# Nanobody changes at the surface of an archaeal McjB domain protein

The nanobody covers a surface formed by an exposed strand, a short helix and neighbouring loops on its target, an archaeal microcin J25-processing protein McjB C-terminal domain-containing protein. All structures and effects on binding described here are computed estimates, and none has been measured.

Target sequence: MPKGDCYKANGRIVMKKMSASDAKNWILCHGVGILQTDGKPFGHAWVENGSRCIDKSNDQDINLPKKLYYQLGNFPVKGYKIYKYTPEQTGLAMVRNKHWGPWDLKPPR

Starting nanobody (VHH) sequence: QVQLVETGGGLVQPGGSLRLSCTASGFSLFRFSTTWYRQAPGKQRELVAVILGGDSEVNYTDSVRGRFTISRDNTKNMVYLQMNSLKPEDTAVYYCNVGFGPSWGQGTQVTVSS

Structure prediction before any mutation:
């Protein structure tokens, strides 16, 4: 699993939308996918806005239709829920936890 | 171990064309999604094109849609990125990958300048 701060990178996107008129349309996601290259599960974070997924983790800039993004990461994985947070919920989770995540997700060991 | 090699970059004038190639050793590309990214100096690696494994559904970032075409040749185990109507803003190192794969190759430099 390459190192990256996917929780921070994508959490920051959503936090910037806290005061936006369309804030409810910006959703932070925490979930488990499967890497295509080695078949291993990995915990991950990304952003959903309408029908698109945005992901700036690991020095990447991804903006794709949700269907394609989910296929690239093999989301969802049986036995793992995708946890979703509005900007307000993200802010509350930051205050409560003092870190960028994961909060409810228990990623694979 | 998956190893990907990018080739086909070069120097081209605005409006020109190049075809990049992505080849793999150790596995068959038709079973996996292949992604093309590009990285200009000081920027993140932007995903520009994807071709899904199996049904070959494709997608592109808006800045290249209509100008770039991703395709796959399963008999040669290659994925291509045909780049037409090139602009100076397309200048970058281009990388291919499998899905969100963790490893990057050396990439292939594309320079568009008059």
């Amino acid at each position: 699993m390459p190192k990256g701060d996917c929780y921070k990178a994508n959490g920051r996107i959503v936090m910037k939308k806290m005061s936006a008129s369309d804030a409810k349309n910006w959703i932070l996601c925490h979930g488990v996918g499967i890497l295509q290259t080695d078949g291993k599960p990995f915990g991950h974070a990304w952003v959903e806005n309408g029908s698109r997924c945005i992901d700036k983790s690991n020095d990447q800039d991804i903006n794709l239709p949700k269907k394609l993004y989910y296929q690239l990461g093999n989301f969802p994985v049986k036995g793992y829920k995708i946890y979703k947070y509005t900007p307000e919920q993200t802010g509350l989770a930051m205050v409560r936890n003092k870190h960028w995540g994961p909060w409810d997700l228990k990623p694979p060991r | 171990q998956v190893q990907l090699v990018e080739t086909g970059g070069g120097l081209v004038q605005p409006g020109g064309s190049l075809r990049l190639s992505c080849t793999a050793s150790g596995f068959s590309l038709f079973r996996f999604s292949t992604t093309w990214y590009r990285q200009a100096p000081g920027k993140q690696r932007e995903l520009v094109a994807v071709i899904l494994g199996g049904d070959s559904e494709v997608n592109y970032t808006d800045s290249v849609r209509g100008r770039f075409t991703i395709s796959r040749d399963n008999t040669k185990n290659m994925v291509y990125l045909q780049m037409n109507s090139l602009k100076p803003e397309d200048t970058a190192v281009y990388y291919c990958n499998v899905g969100f794969g963790p490893s990057w190759g050396q990439g292939t430099q594309v320079t568009v300048s008059s």

Numbering is sequential along each chain and follows no antibody scheme. In the starting model, binder framework residues Arg45 and Leu47 form backbone hydrogen bonds along target Asp59 and Asp61. Of the binder's variable loops, CDR2 faces the target helix, while CDR1 and CDR3 reach both the helix and the loop holding target Gln36 and Thr37. Each trial is made on, and compared with, the best design so far.

Trial 1. With P102R in CDR3, predicted binding is stronger, and the change is kept. Proline rested against target Thr37, whereas arginine lies against target Leu35, and binder Gly101 gains a backbone hydrogen bond to target Gln60. Removing the proline ring may free the loop to make that bond.

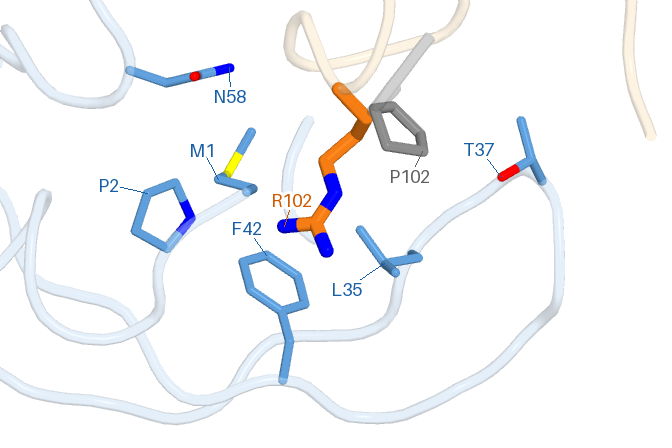
P102R, with the old side chain in gray, the new one in orange and target residues, including Leu35, Thr37 and Asn58, in blue. Only one of the repeated predictions is pictured each time, with dashes for its possible hydrogen bonds; a bond that most other predictions lack is treated as absent in the text.

Trial 2. N59S in CDR2 leaves computed binding about the same and is not adopted. Asparagine fits against target Leu64, Pro65 and Leu68, which the shorter serine only grazes. This packing therefore seems to contribute little.

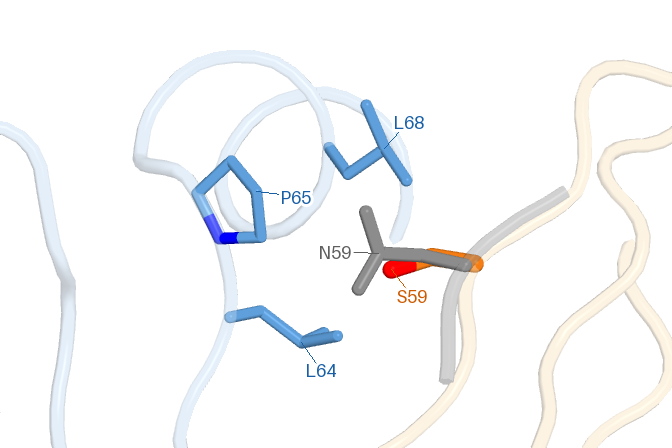
N59S beside target Leu64, Pro65 and Leu68.

Trial 3. S33Q in CDR1 and R102K in CDR3 together make predicted binding much weaker. Binder Ser33 had hydrogen bonded to target Gln36 through both backbone and side chain, and binder Arg102 had touched target Leu35. The variant cannot be placed reliably on the target, so its contacts offer no explanation, and neither change can be singled out.

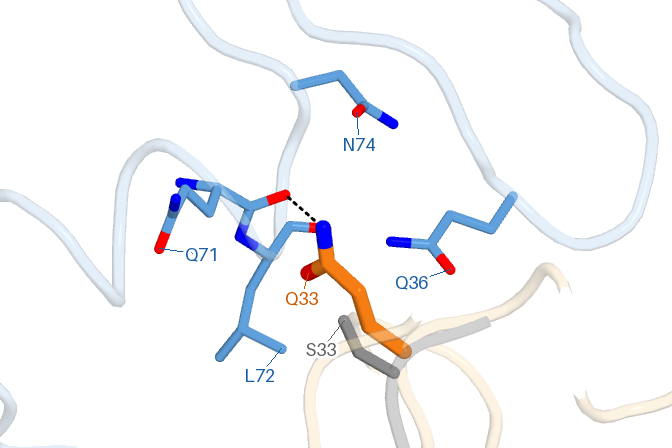
S33Q near target Gln36, Gln71 and Leu72.

Trial 4. Computed binding goes down with F100W in CDR3. Phenylalanine occupies a largely hydrophobic pocket of target Phe42, Ile62, Tyr69, Leu72, Gly73 and Phe75. Tryptophan touches the same residues, but binder Gln39 loses its hydrogen bond to target Asp59. The larger ring may shift the binder enough to disturb the framework contacts.

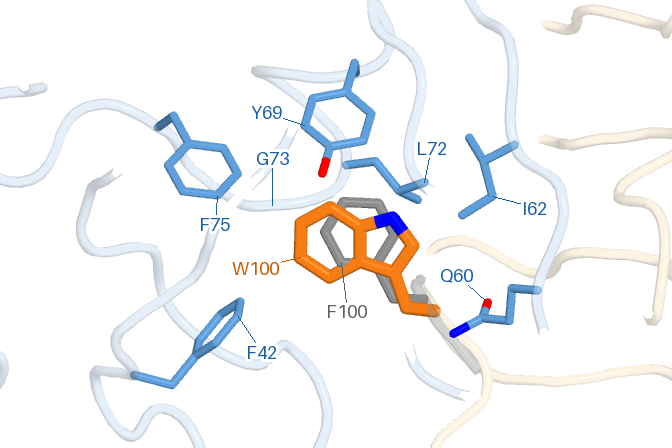
F100W among target Phe42, Ile62, Tyr69, Leu72 and Phe75.

Trial 5. G99W, also in CDR3, sends computed binding sharply down. Glycine only brushed target Leu72, while tryptophan reaches target Ile62, Leu64, Tyr69 and Leu72. However, binder Thr35 and Phe100 both lose target Leu72, and binder Gln44 loses its hydrogen bond to the backbone of target Lys56. The added bulk appears to displace existing interactions.

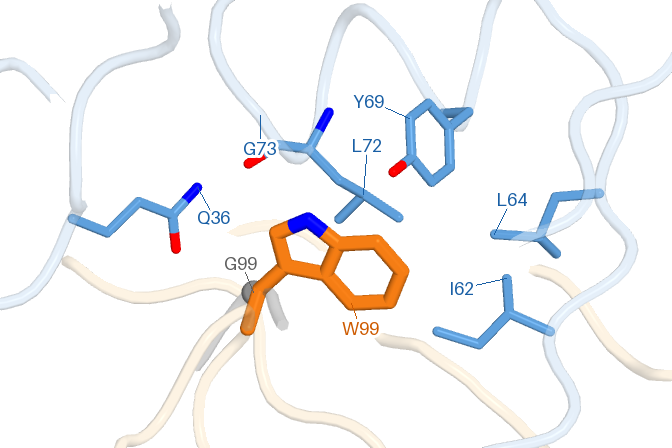
G99W with target Ile62, Leu64, Tyr69 and Leu72.

Trial 6. Predicted binding is far weaker after F100N in CDR3. The change removes the aromatic ring from the target pocket, and no dependable pose emerges. A small polar amide is probably a poor substitute among these nonpolar side chains.

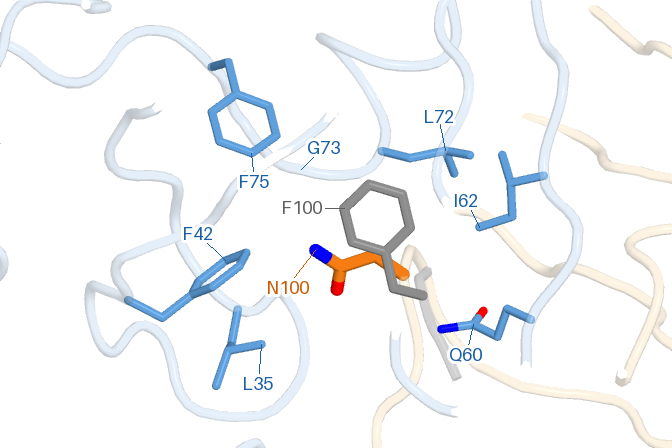
F100N with target Phe42, Ile62, Leu72 and Phe75.

Trial 7. Combining L52K and E57W in CDR2 makes predicted binding much weaker. Binder Leu52 had lain against target Gln71, while binder Glu57 formed a salt bridge with target Lys67 and touched target Leu68. The new pose is uncertain. Making this loop more positive beside a target lysine could be unfavourable, but this trial cannot separate the changes.

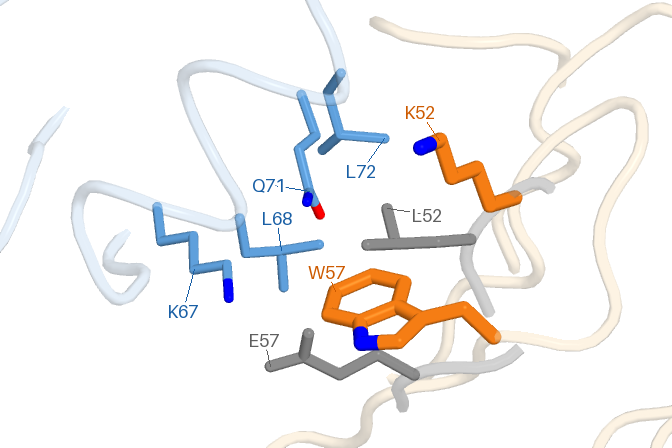
L52K and E57W facing target Lys67, Leu68 and Gln71.

Trial 8. With E57W alone, computed binding again goes far down. The salt bridge to target Lys67 and the packing on target Leu68 disappear, and tryptophan finds no lasting contact. This change is sufficient for a large loss, probably through the missing charge pair, though the effect of L52K remains unknown.

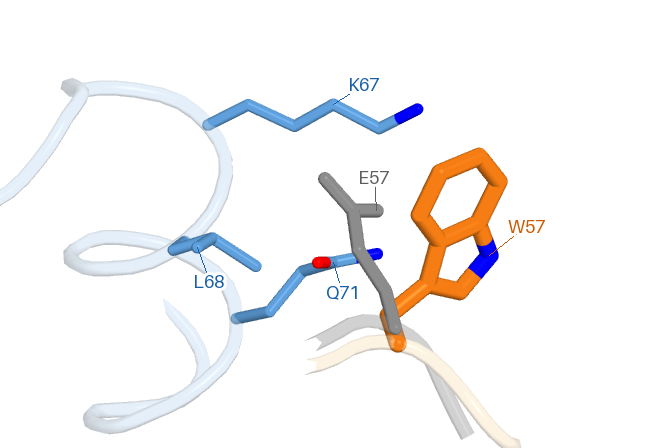
E57W near target Lys67, Leu68 and Gln71.

Trial 9. Computed binding goes up with L52I and G54S in CDR2, and both are carried forward. Isoleucine meets target Gln71 as leucine did, and serine just reaches the same residue, where glycine had no stable contact. These small differences do not explain the gain or show which change provides it.

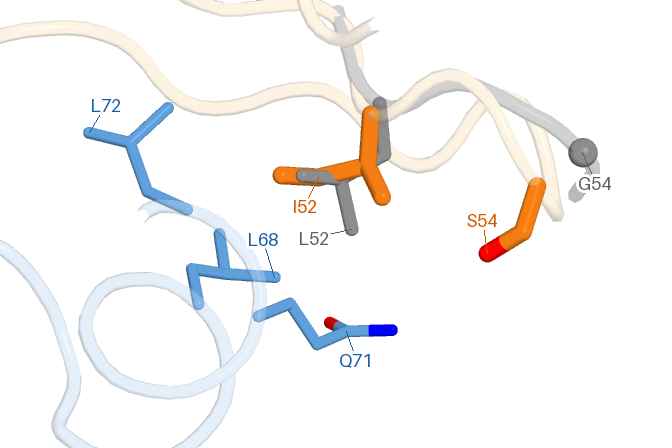
L52I and G54S beside target Leu68, Gln71 and Leu72.

Trial 10. G101E in CDR3 gives stronger predicted binding and joins the best design so far. The glycine's backbone hydrogen bond to target Gln60 gives way to a glutamate that hydrogen bonds to and lies against target Thr37. Binder Phe32 also gains that threonine, although binder Phe100 loses target Ile62 and Phe75. A carboxylate is a good partner for a threonine hydroxyl, which may outweigh the lost packing.

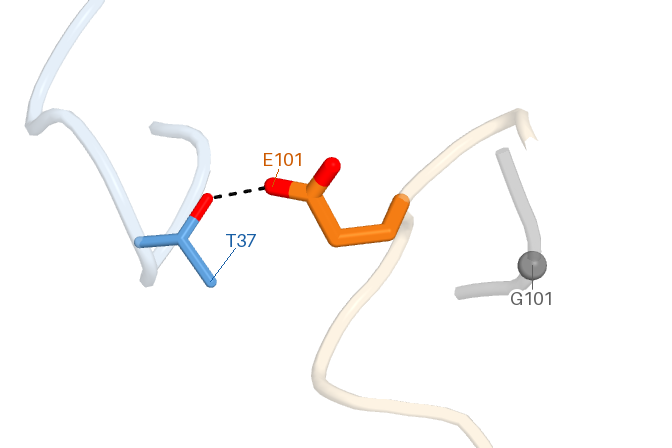
G101E at target Thr37, with the old binder laid onto the new pose.

Trial 11. After F100V in CDR3, computed binding goes down steeply. Valine retains target Phe42, Leu72 and Gly73 but not Tyr69. Binder Glu101 gains hydrogen bonds to the target loop's backbone, while binder Ser33 loses a hydrogen bond and Val98 loses packing there. Hydrophobicity alone seems insufficient without the reach of the phenyl ring.

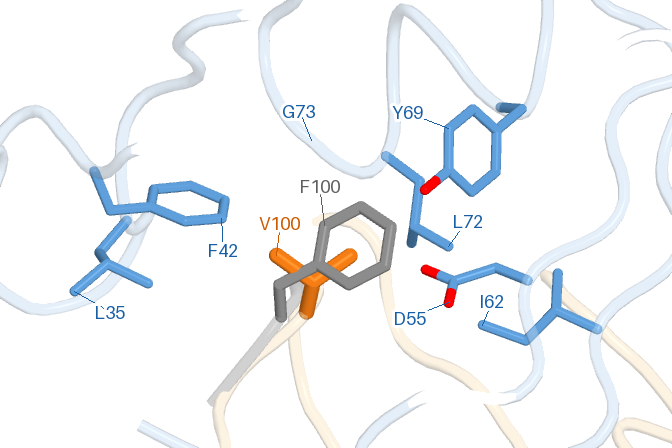
F100V among target Phe42, Tyr69, Leu72 and Gly73.

Trial 12. E101I in CDR3 makes predicted binding far weaker. Isoleucine leaves target Thr37 and only skims target Asn58 and Gln60, and binder Arg102 loses its backbone hydrogen bond to target Asn58. A nonpolar side chain cannot replace the glutamate's hydrogen bond, and its branching may also reshape the loop.

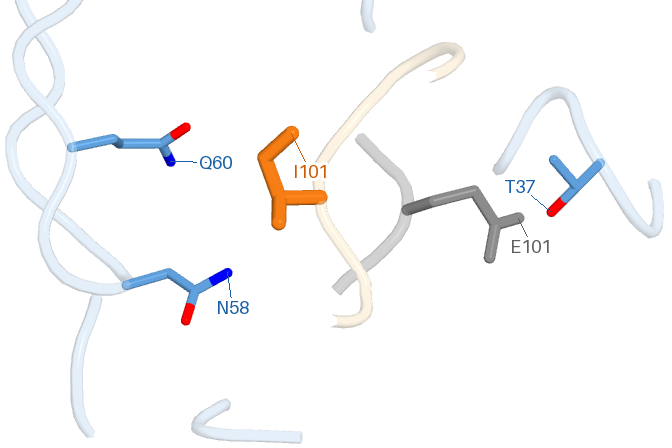
E101I with target Thr37, Asn58 and Gln60.

Trial 13. Predicted binding is weaker with G99L in CDR3. Leucine packs against target Ile62 and Leu72, where glycine made little contact. Binder Val50 and Ile52 gain target Leu72, but binder Thr35 loses it, binder Tyr37 loses target Ile62, and binder Ser33 loses a hydrogen bond to target Gln36. As with tryptophan, the new side chain seems to compete with its neighbours.

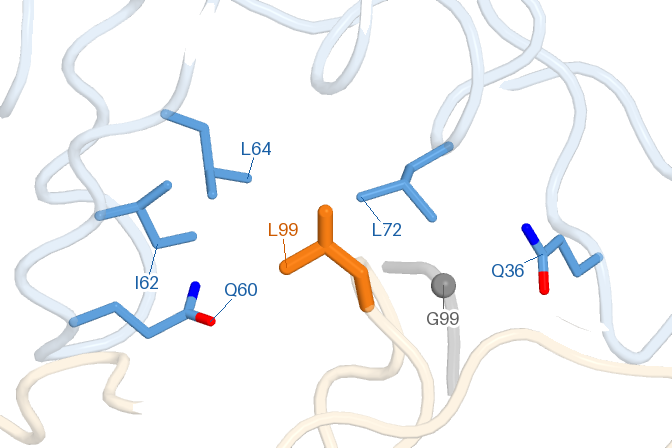
G99L near target Gln36, Ile62 and Leu72.

Trial 14. G99H at the same position brings computed binding down. Histidine touches target Leu72 and makes a backbone hydrogen bond to target Gln36, both of which glycine only grazed. Despite other gains, binder Ile52 loses target Gln71, and binder Thr35 loses target Leu72. The latter loss accompanies every replacement of Gly99, suggesting that room is limited here.

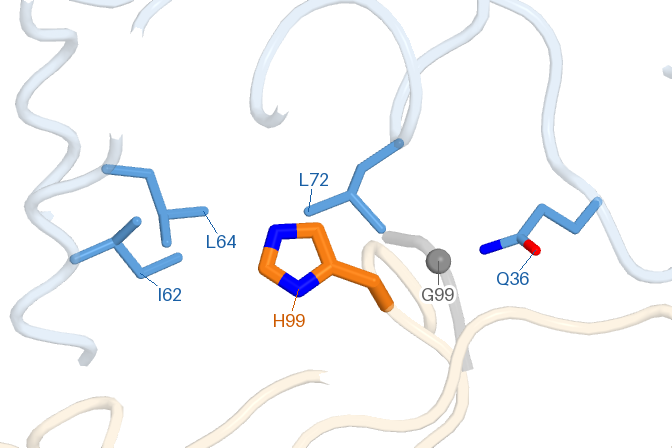
G99H near target Gln36, Ile62 and Leu72.

Trial 15. R102W in CDR3 results in weaker predicted binding. Tryptophan keeps the backbone hydrogen bond to target Asn58 and adds packing on target Met1 and Pro2, so the contacts do not account for the decline. Packing against a possibly mobile chain end may be worth little.

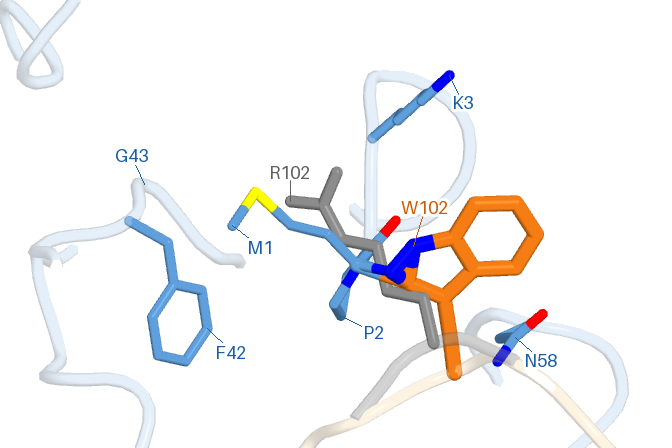
R102W with target Met1, Pro2 and Asn58.

Trial 16. When E57W is repeated on the updated design, computed binding goes down sharply. The salt bridge to target Lys67 is lost, tryptophan scarcely reaches target Leu68, and binder Thr35 parts from target Leu72. The intervening changes apparently do not relieve the dependence on this CDR2 glutamate.

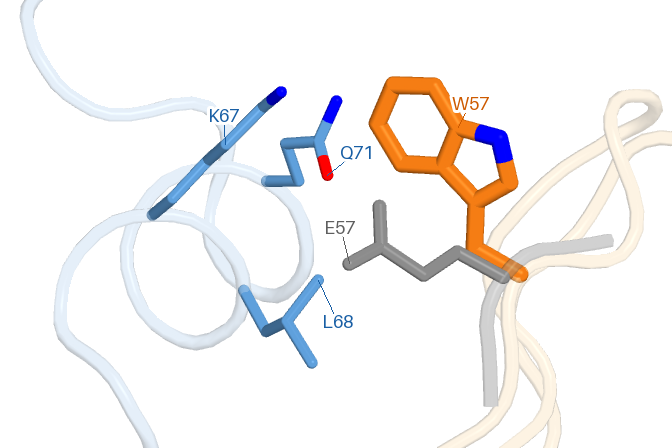
E57W facing target Lys67, Leu68 and Gln71.

Trial 17. F32W in CDR1 with N59R in CDR2 leaves predicted binding much weaker. Tryptophan keeps target Gln36 but loses Thr37, and arginine keeps target Leu68 but loses Leu64 and Pro65. Binder Phe27 gains contact with the target loop, yet binder Ser33 loses a hydrogen bond, binder Thr35 loses its packing and binder Glu57 loses its salt bridge. Arginine might compete with target Lys67 for the glutamate, but neither change is tested alone.

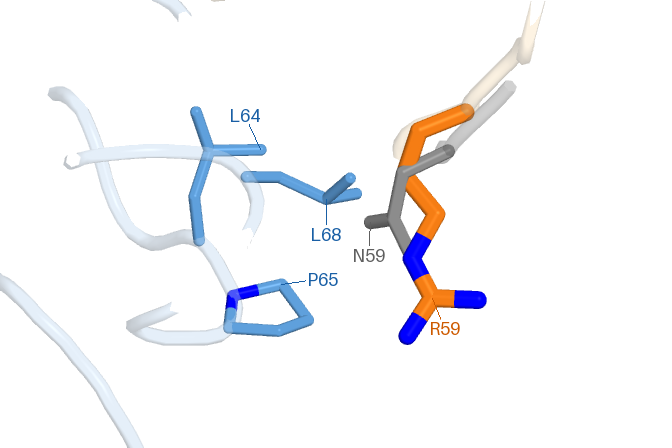
N59R beside target Leu64, Pro65 and Leu68.

The best design overall comes from trial 10 and carries L52I, G54S, G101E and P102R. Its predicted binding is much stronger than that of the starting nanobody, and its interface is modelled with confidence.

Final sequence: QVQLVETGGGLVQPGGSLRLSCTASGFSLFRFSTTWYRQAPGKQRELVAVIIGSDSEVNYTDSVRGRFTISRDNTKNMVYLQMNSLKPEDTAVYYCNVGFERSWGQGTQVTVSS

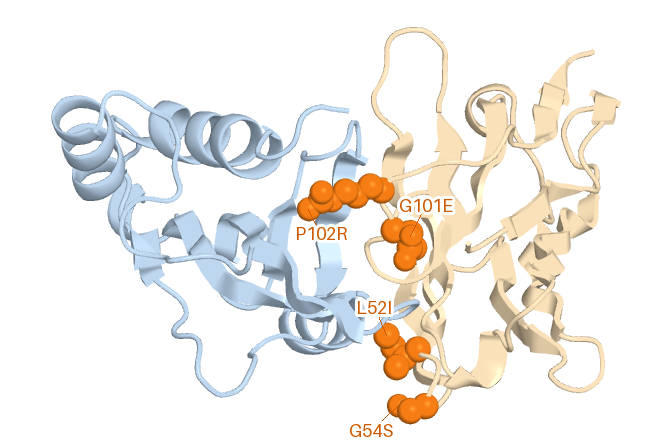
The whole final complex, with the target in pale blue, the binder in pale orange and the side chains that differ from the start as orange spheres.

Against this target, the predictions favour a binder with phenylalanine at position 100, seated against target Phe42, Tyr69, Leu72 and Gly73. They also favour glutamate at 57 to pair with target Lys67, glutamate at 101 to hydrogen bond to target Thr37, and glycine at 99. Arginine is preferred to proline or tryptophan at binder position 102, Ile52 and Ser54 are favoured as a pair, and position 59 accepts asparagine or serine. Binder Ser33 holds target Gln36, and binder framework residues Tyr37, Gln39, Gln44, Arg45, Leu47 and Trp104 line the target stretch from Asp59 to Leu64, although no trial changes the framework. The predictions argue against larger, smaller or polar replacements for binder Phe100, hydrophobic replacements for either glutamate, and added bulk at position 99, even when it makes new contacts.